The target was a DUF3967 domain-containing protein from Parageobacillus, and the sequence used may represent only one domain of it.

Target sequence: MALESVANEVVNRVKETEEIAQGLDVPSNMTRYDDKLDQLIERIERLEMVNRQLIEKLNEQQRYINQRLEERDRKLMESIRAIQEQKQAALETAATTEDKGTKKRGWLSRIFGK

The site considered here comprised helical stretches from Leu3 to Gln22 and from Tyr33 to Ile65, together with the intervening loop residues Leu24, Asp25 and Met30. The binder was a 65-residue minibinder with two helices joined by a loop.

Starting binder sequence: MKLSKEERRKKDIEYYENEIKILKKQLRKAGKNPASAKIIITKIILLNLKIIATVKLNFLELQPQ

Computed backbone of the complex, before any changes:
Amino acid sequence: MALESVANEVVNRVKETEEIAQGLDVPSNMTRYDDKLDQLIERIERLEMVNRQLIEKLNEQQRYINQRLEERDRKLMESIRAIQEQKQAALETAATTEDKGTKKRGWLSRIFGK
Amino acid sequence: MKLSKEERRKKDIEYYENEIKILKKQLRKAGKNPASAKIIITKIILLNLKIIATVKLNFLELQPQ
């Protein structure tokens, strides 16, 4: 959201700079040409500063998104581990009659893929 | 796989920034020639627009939807 606001500001500054540059080709006075050129150089430098802010904000959002994905992955792995521990405990409680059956491609075979 | 489009766009931004540096050096040499200065300034403006467009594309593709 802040990124789009900064990008819109840069677009507006570009439009203003283009309007000034279109006036460069009317130099009946070299002093006024030098003033317009200095103004355009200054606006270009400001435009570059805002572009650097835009790039930095993109980098910050990328880091934030990566951190949130890593947190989600870690929480998911914790939940899977807890479920596996509950299943293992249940299997140990009921482990008196389990045949060594391989019928119907047990769910373990599907999970390990081989 | 990491998205190579994002990495390519970051390389494009670096390329555009380097082009701007070259053009700013040329502008210092040509600053008293109005026709040359206008062309160089126009190229710098267009390169800044390309950077903005590239950054917006990277941002849009970071949103899951």

All structures and binding effects described here were model predictions, and experiments might show otherwise. Each trial edited the incumbent, the best binder so far, and was compared with it. The first incumbent, the starting design, could not be placed reliably on the target.

Trial 1 changed phenylalanine 59 to tyrosine in the binder's second helix, and was predicted to be neutral. The edit added only a hydroxyl to the ring, and the binding mode remained undefined. The starting design was kept.

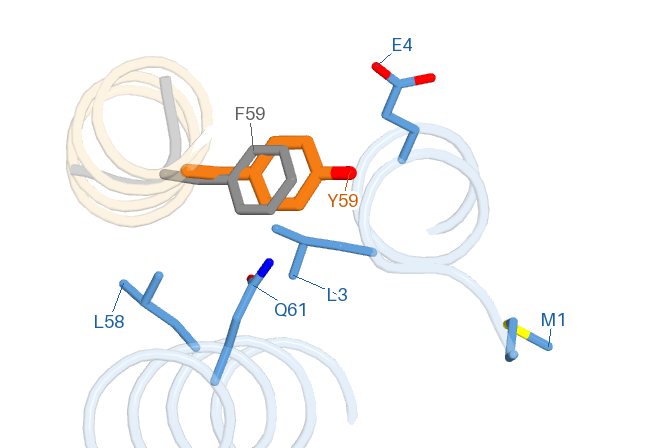
Phenylalanine 59 to tyrosine near target Leu3, Glu4, Leu58 and Gln61, with the old side chain in gray, the new one in orange and target residues in blue. These views use one predicted model apiece and draw its polar contacts as dashes; a bond that most other predictions lack is treated as absent in the text.

Trial 2 combined isoleucine 44 to phenylalanine, asparagine 58 to arginine and phenylalanine 59 to valine, and the variant was predicted to bind worse. These edits redistributed bulk and added charge along the second helix, but without a dependable complex no contact could explain the decline.

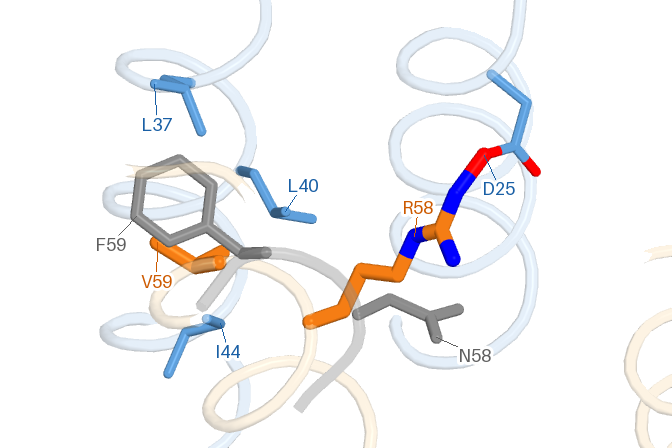
Asparagine 58 to arginine and phenylalanine 59 to valine near target Asp25, Leu37, Leu40 and Ile44, with the old binder superposed on the new pose.

In trial 3, isoleucine 13 to arginine, leucine 27 to glutamate and leucine 62 to phenylalanine had a negative predicted effect. Charges replaced two hydrophobic side chains of the first helix, and the binder's position was still uncertain.

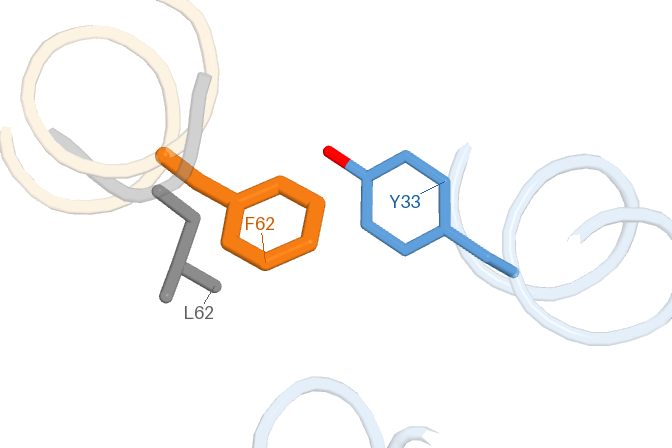
Leucine 62 to phenylalanine near target Tyr33, with the old binder superposed on the new pose.

Trial 4 paired proline 34 to leucine with leucine 62 to threonine, and was predicted to be deleterious. The second helix lost a rigid residue at its start and a hydrophobic one near its end. Again, there was no reliable interface to interpret.

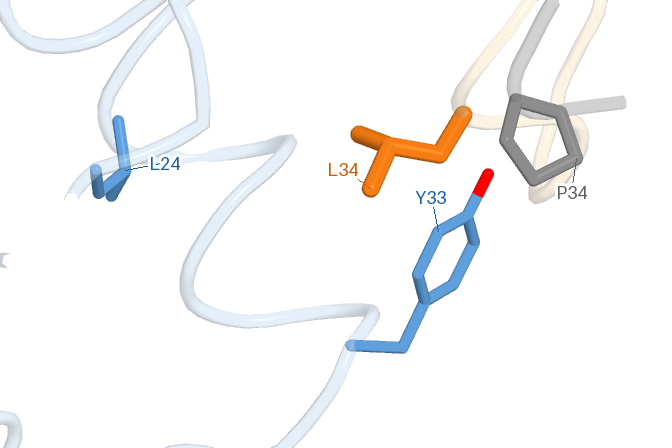
Proline 34 to leucine near target Leu24 and Tyr33.

For trial 5, asparagine 33 to valine in the binder's loop and phenylalanine 59 to isoleucine, the predicted effect was negative. Both introduced β-branched side chains, and no defined complex emerged to show why they fared poorly.

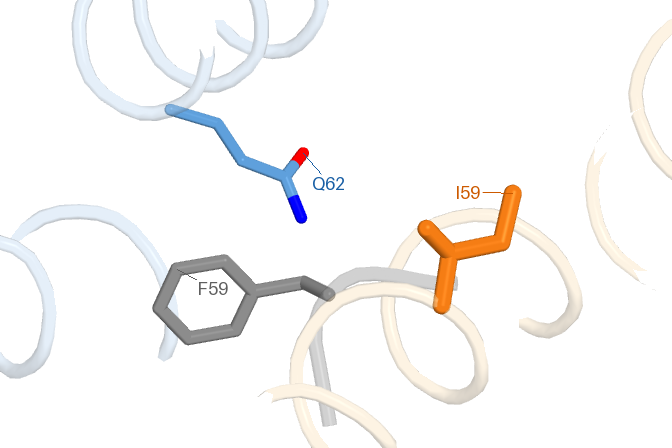
Phenylalanine 59 to isoleucine near target Gln62, with the old binder superposed on the new pose.

Trial 6 changed asparagine 48 to phenylalanine, and was predicted to be strongly beneficial. The binder now adopted a well-defined position, with the new ring, midway along its second helix, resting against target Leu47, Glu48 and Asn51. A broad nonpolar ring can cover both a leucine and the carbon portions of neighboring polar side chains, which probably supplied an anchor that the small amide could not. This variant became the incumbent.

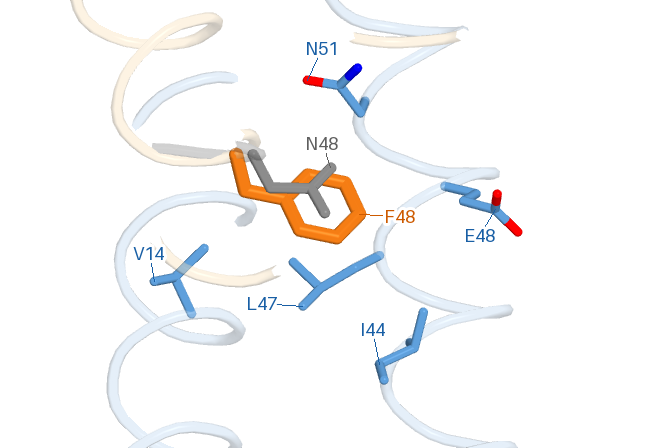
Asparagine 48 to phenylalanine among target Val14, Ile44, Leu47, Glu48 and Asn51.

Trial 7 introduced glutamate 6 to histidine and isoleucine 44 to phenylalanine, and the variant was predicted to bind much worse. In the first helix, His6 hydrogen-bonded to and packed against target Gln62, which the glutamate had only grazed. Binder position 44 still met the target's own Ile44. Elsewhere, binder Lys32 gained a salt bridge to target Asp38, but binder Lys24 lost target Ile44 and Glu45, and binder Leu27 lost target Leu37. The larger ring may have displaced the first helix, although neither edit was isolated.

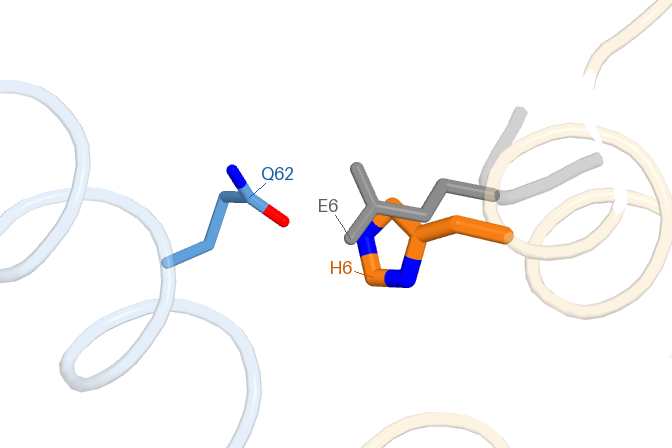
Glutamate 6 to histidine beside target Gln62.

In trial 8, proline 34 to glutamate, phenylalanine 48 to alanine and leucine 49 to arginine were together predicted to be strongly deleterious. The binder no longer had a reliable placement. Its Pro34 had lain against target Tyr33 and its Leu49 against target Val14, so the edits put charges at nonpolar contacts while also removing the ring at 48. Any of these could have contributed.

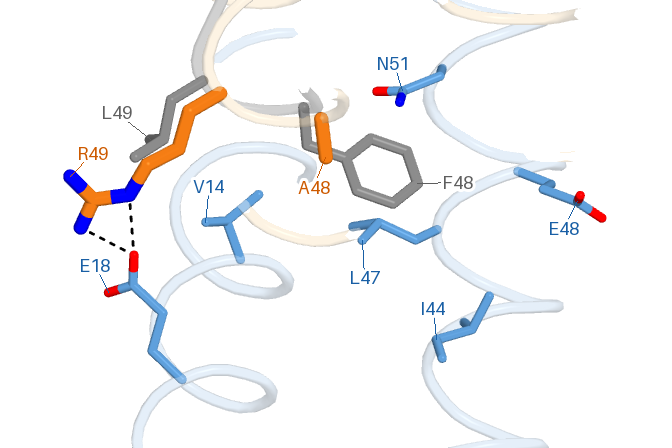
Phenylalanine 48 to alanine and leucine 49 to arginine near target Val14, Glu18, Leu47, Glu48 and Asn51.

Trial 9 changed proline 34 to methionine and alanine 37 to tyrosine, with a negative predicted effect. Met34 kept the contact with target Tyr33 and reached Leu24, while Tyr37 packed against target Leu24, Leu37 and Leu40, a region the alanine had scarcely reached. However, binder Leu27 parted from target Leu37, and binder Phe59 from target Glu4. Added bulk at one end may have disturbed the fit along the binder's length.

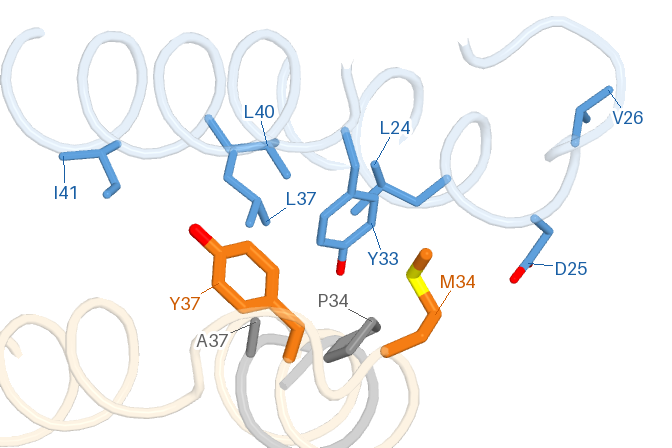
Proline 34 to methionine and alanine 37 to tyrosine near target Leu24, Tyr33, Leu37 and Leu40.

Leucine 62 to phenylalanine, made alone in trial 10, was predicted to be neutral. Both side chains lay against target Gln62 and Ile65, suggesting that this peripheral position accepted either hydrophobic shape. The incumbent was unchanged.

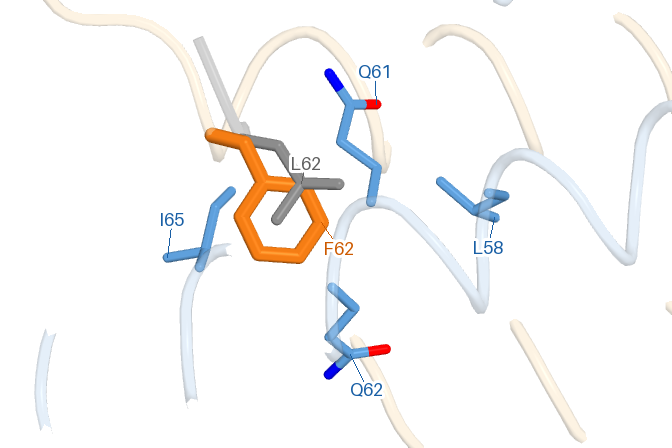
Leucine 62 to phenylalanine near target Leu58, Gln61, Gln62 and Ile65.

With arginine 28 to lysine and phenylalanine 48 to arginine, the variant of trial 11 was predicted to bind far worse. Its position on the target became uncertain. In the first helix, Arg28 had packed against target Ile41 and formed a salt bridge with Glu45. Because lysine preserved that charge, losing the ring at 48 seemed the likelier cause, even with target Glu48 nearby as a possible partner for arginine.

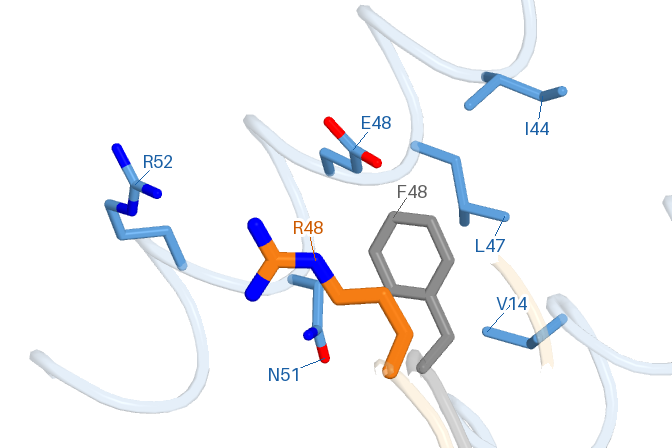
Phenylalanine 48 to arginine near target Ile44, Leu47, Glu48, Asn51 and Arg52.

Trial 12 combined glycine 31 to serine with threonine 42 to methionine, and was predicted to be beneficial. In the loop, Ser31 retained the glycine's backbone hydrogen bond to target Tyr33. On the second helix, Met42 extended across target Glu18, Ala21 and Gln22, whereas the threonine had made no persistent contact. Binder Pro34 also gained packing against target Asp25 and Met30, and binder Lys38 a hydrogen bond to the backbone of target Gln22. The long, flexible methionine plausibly suited the space over the small alanine, though its contribution was not separated from the serine's. Both edits were carried forward.

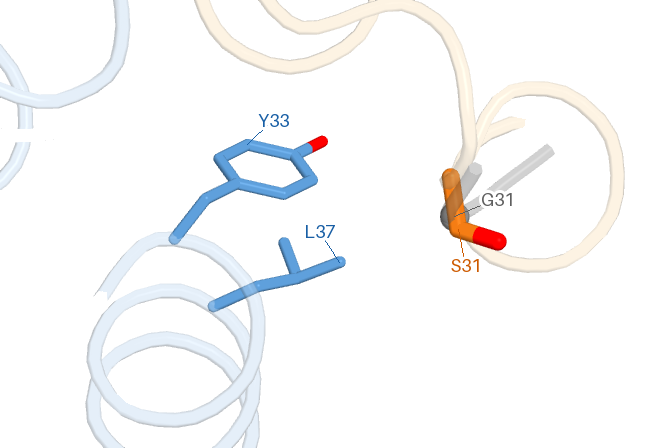
Glycine 31 to serine near target Tyr33 and Leu37.

Trial 13 comprised glutamate 6 to serine, methionine 42 to leucine and phenylalanine 48 to glutamine, and its predicted effect was negative. Ser6 preserved a hydrogen bond to target Gln62, but the shorter Leu42 no longer reached target Glu18. Gln48 touched target Leu47 and hydrogen-bonded to the backbone of Ile44, giving up the ring's packing against Ile44, Glu48 and Asn51. Contacts shifted elsewhere too, with binder Lys10 losing its hydrogen bond to target Gln62. The new polar interaction apparently did not compensate for the reduced coverage.

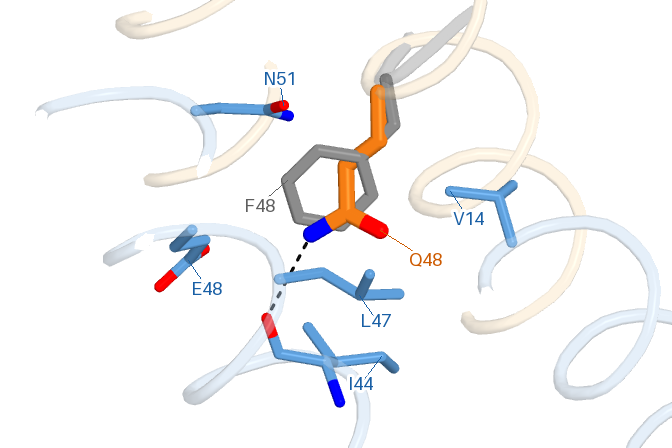
Phenylalanine 48 to glutamine among target Ile44, Leu47, Glu48 and Asn51.

In trial 14, lysine 38 to tyrosine and phenylalanine 59 to isoleucine were predicted to be highly deleterious. No dependable binding mode survived. Lys38 had packed against target Gln22 and Asp25, hydrogen-bonding to the backbone of the former and forming a salt bridge with the latter, while Phe59 had covered target Leu3. An uncharged tyrosine could not reproduce the salt bridge, but either edit may have been responsible.

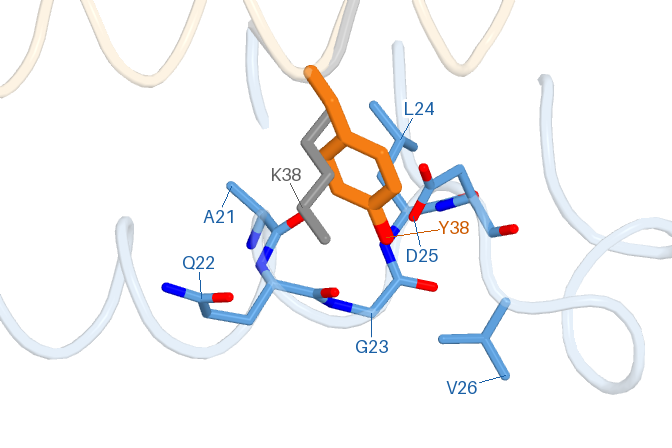
Lysine 38 to tyrosine near target Gln22, Leu24 and Asp25, with the variant superposed on the earlier design's pose.

Trial 15 made the edits proline 34 to leucine, valine 55 to alanine and asparagine 58 to glutamine, and the predicted effect was strongly negative. The complex again became ill-defined. Pro34 had fitted against target Asp25, Met30 and Tyr33, Val55 against target Leu54 and Leu58, and Asn58 against that same Leu58. Altering both ends of the second helix may have loosened its whole alignment.

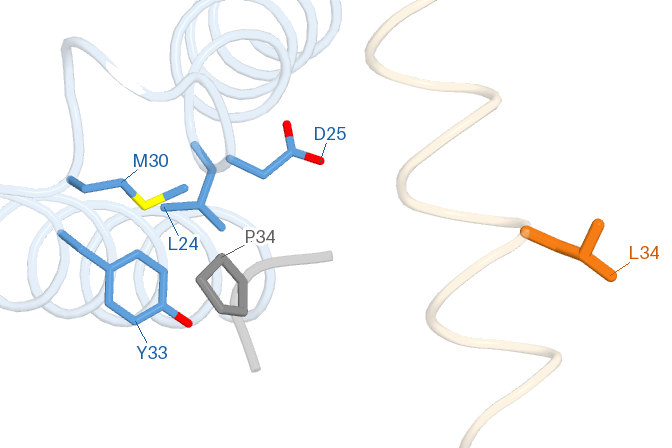
Proline 34 to leucine near target Asp25, Met30 and Tyr33, with the variant superposed on the earlier design's pose.

Trial 16 brought together glutamate 6 to leucine, isoleucine 45 to leucine and isoleucine 52 to alanine, and the variant was predicted to bind better. Leu6 gave up the hydrogen bond to target Gln62. Leu45 kept target Thr17 and Glu18 and also reached Val14, while Ala52 only brushed target Val10 and Leu54, where the isoleucine had packed against Val10 and Val11. Binder Leu49 now met target Val11, and binder Glu17 exchanged a salt bridge with target Arg52 for a hydrogen bond to Asn51 and packing against Ile55, though some other first-helix packing was lost. Less bulk at 52 and later branching at 45 may have let the helices seat better. All three edits entered the incumbent, with no separate credit assignable.

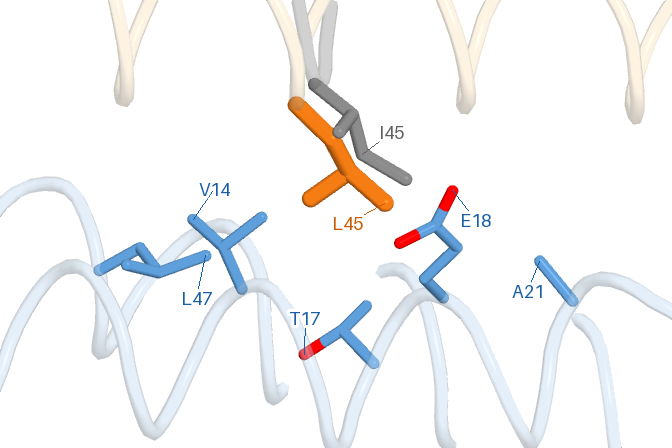
Isoleucine 45 to leucine near target Val14, Thr17, Glu18 and Ala21.

Trial 17 changed isoleucine 41 to glutamate, and was predicted to be strongly deleterious. The isoleucine, on the second helix, had packed against target Leu40 and Ile44, whereas the glutamate lay among Thr17, Ala21 and Leu40. Burying a carboxylate there without a countercharge was probably costly. Binder Pro34 lost target Asp25 and Met30, and binder Glu17 its hydrogen bond to target Asn51, despite some new first-helix contacts, including a salt bridge from binder Arg28 to target Glu45.

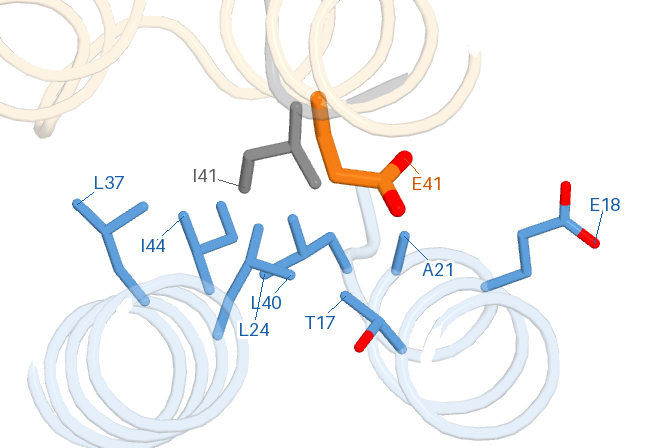
Isoleucine 41 to glutamate among target Thr17, Ala21, Leu40 and Ile44.

The best design overall was that of trial 16, carrying Leu6, Ser31, Met42, Leu45, Phe48 and Ala52. Its interface was modelled with confidence, and it was predicted to bind far better than the starting design.

Final binder sequence: MKLSKLERRKKDIEYYENEIKILKKQLRKASKNPASAKIIIMKILLLFLKIAATVKLNFLELQPQ

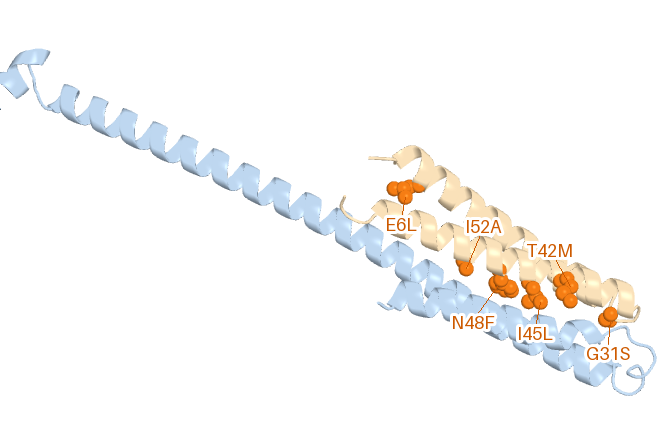
The final complex, with the target in pale blue, the binder in pale orange and side chains that differ from the start as orange spheres.

Taken together, the predictions favored a long hydrophobic face on the binder's second helix. The clearest preferences, each isolated by a single edit, were for an aromatic ring at 48 over target Leu47, Glu48 and Asn51, and for a nonpolar side chain at 41 against target Leu40 and Ile44. With less direct support, they favored Met42 over target Ala21, Leu45 and Leu49 around target Val14, a small residue at 52, and Val55 and Phe59 against target Leu3. Binder Pro34 fitted beside target Tyr33, and position 62 tolerated leucine or phenylalanine. Polar contacts flanked this face, joining binder Lys38, Lys24, Glu17 and Lys10 to target Asp25, Glu48, Asn51 and Gln62, respectively. The predictions argued against a charge at 41 and, from combined edits only, against small or polar residues at 48, replacement of Pro34 or Lys38, and aromatic bulk at 37 or 44.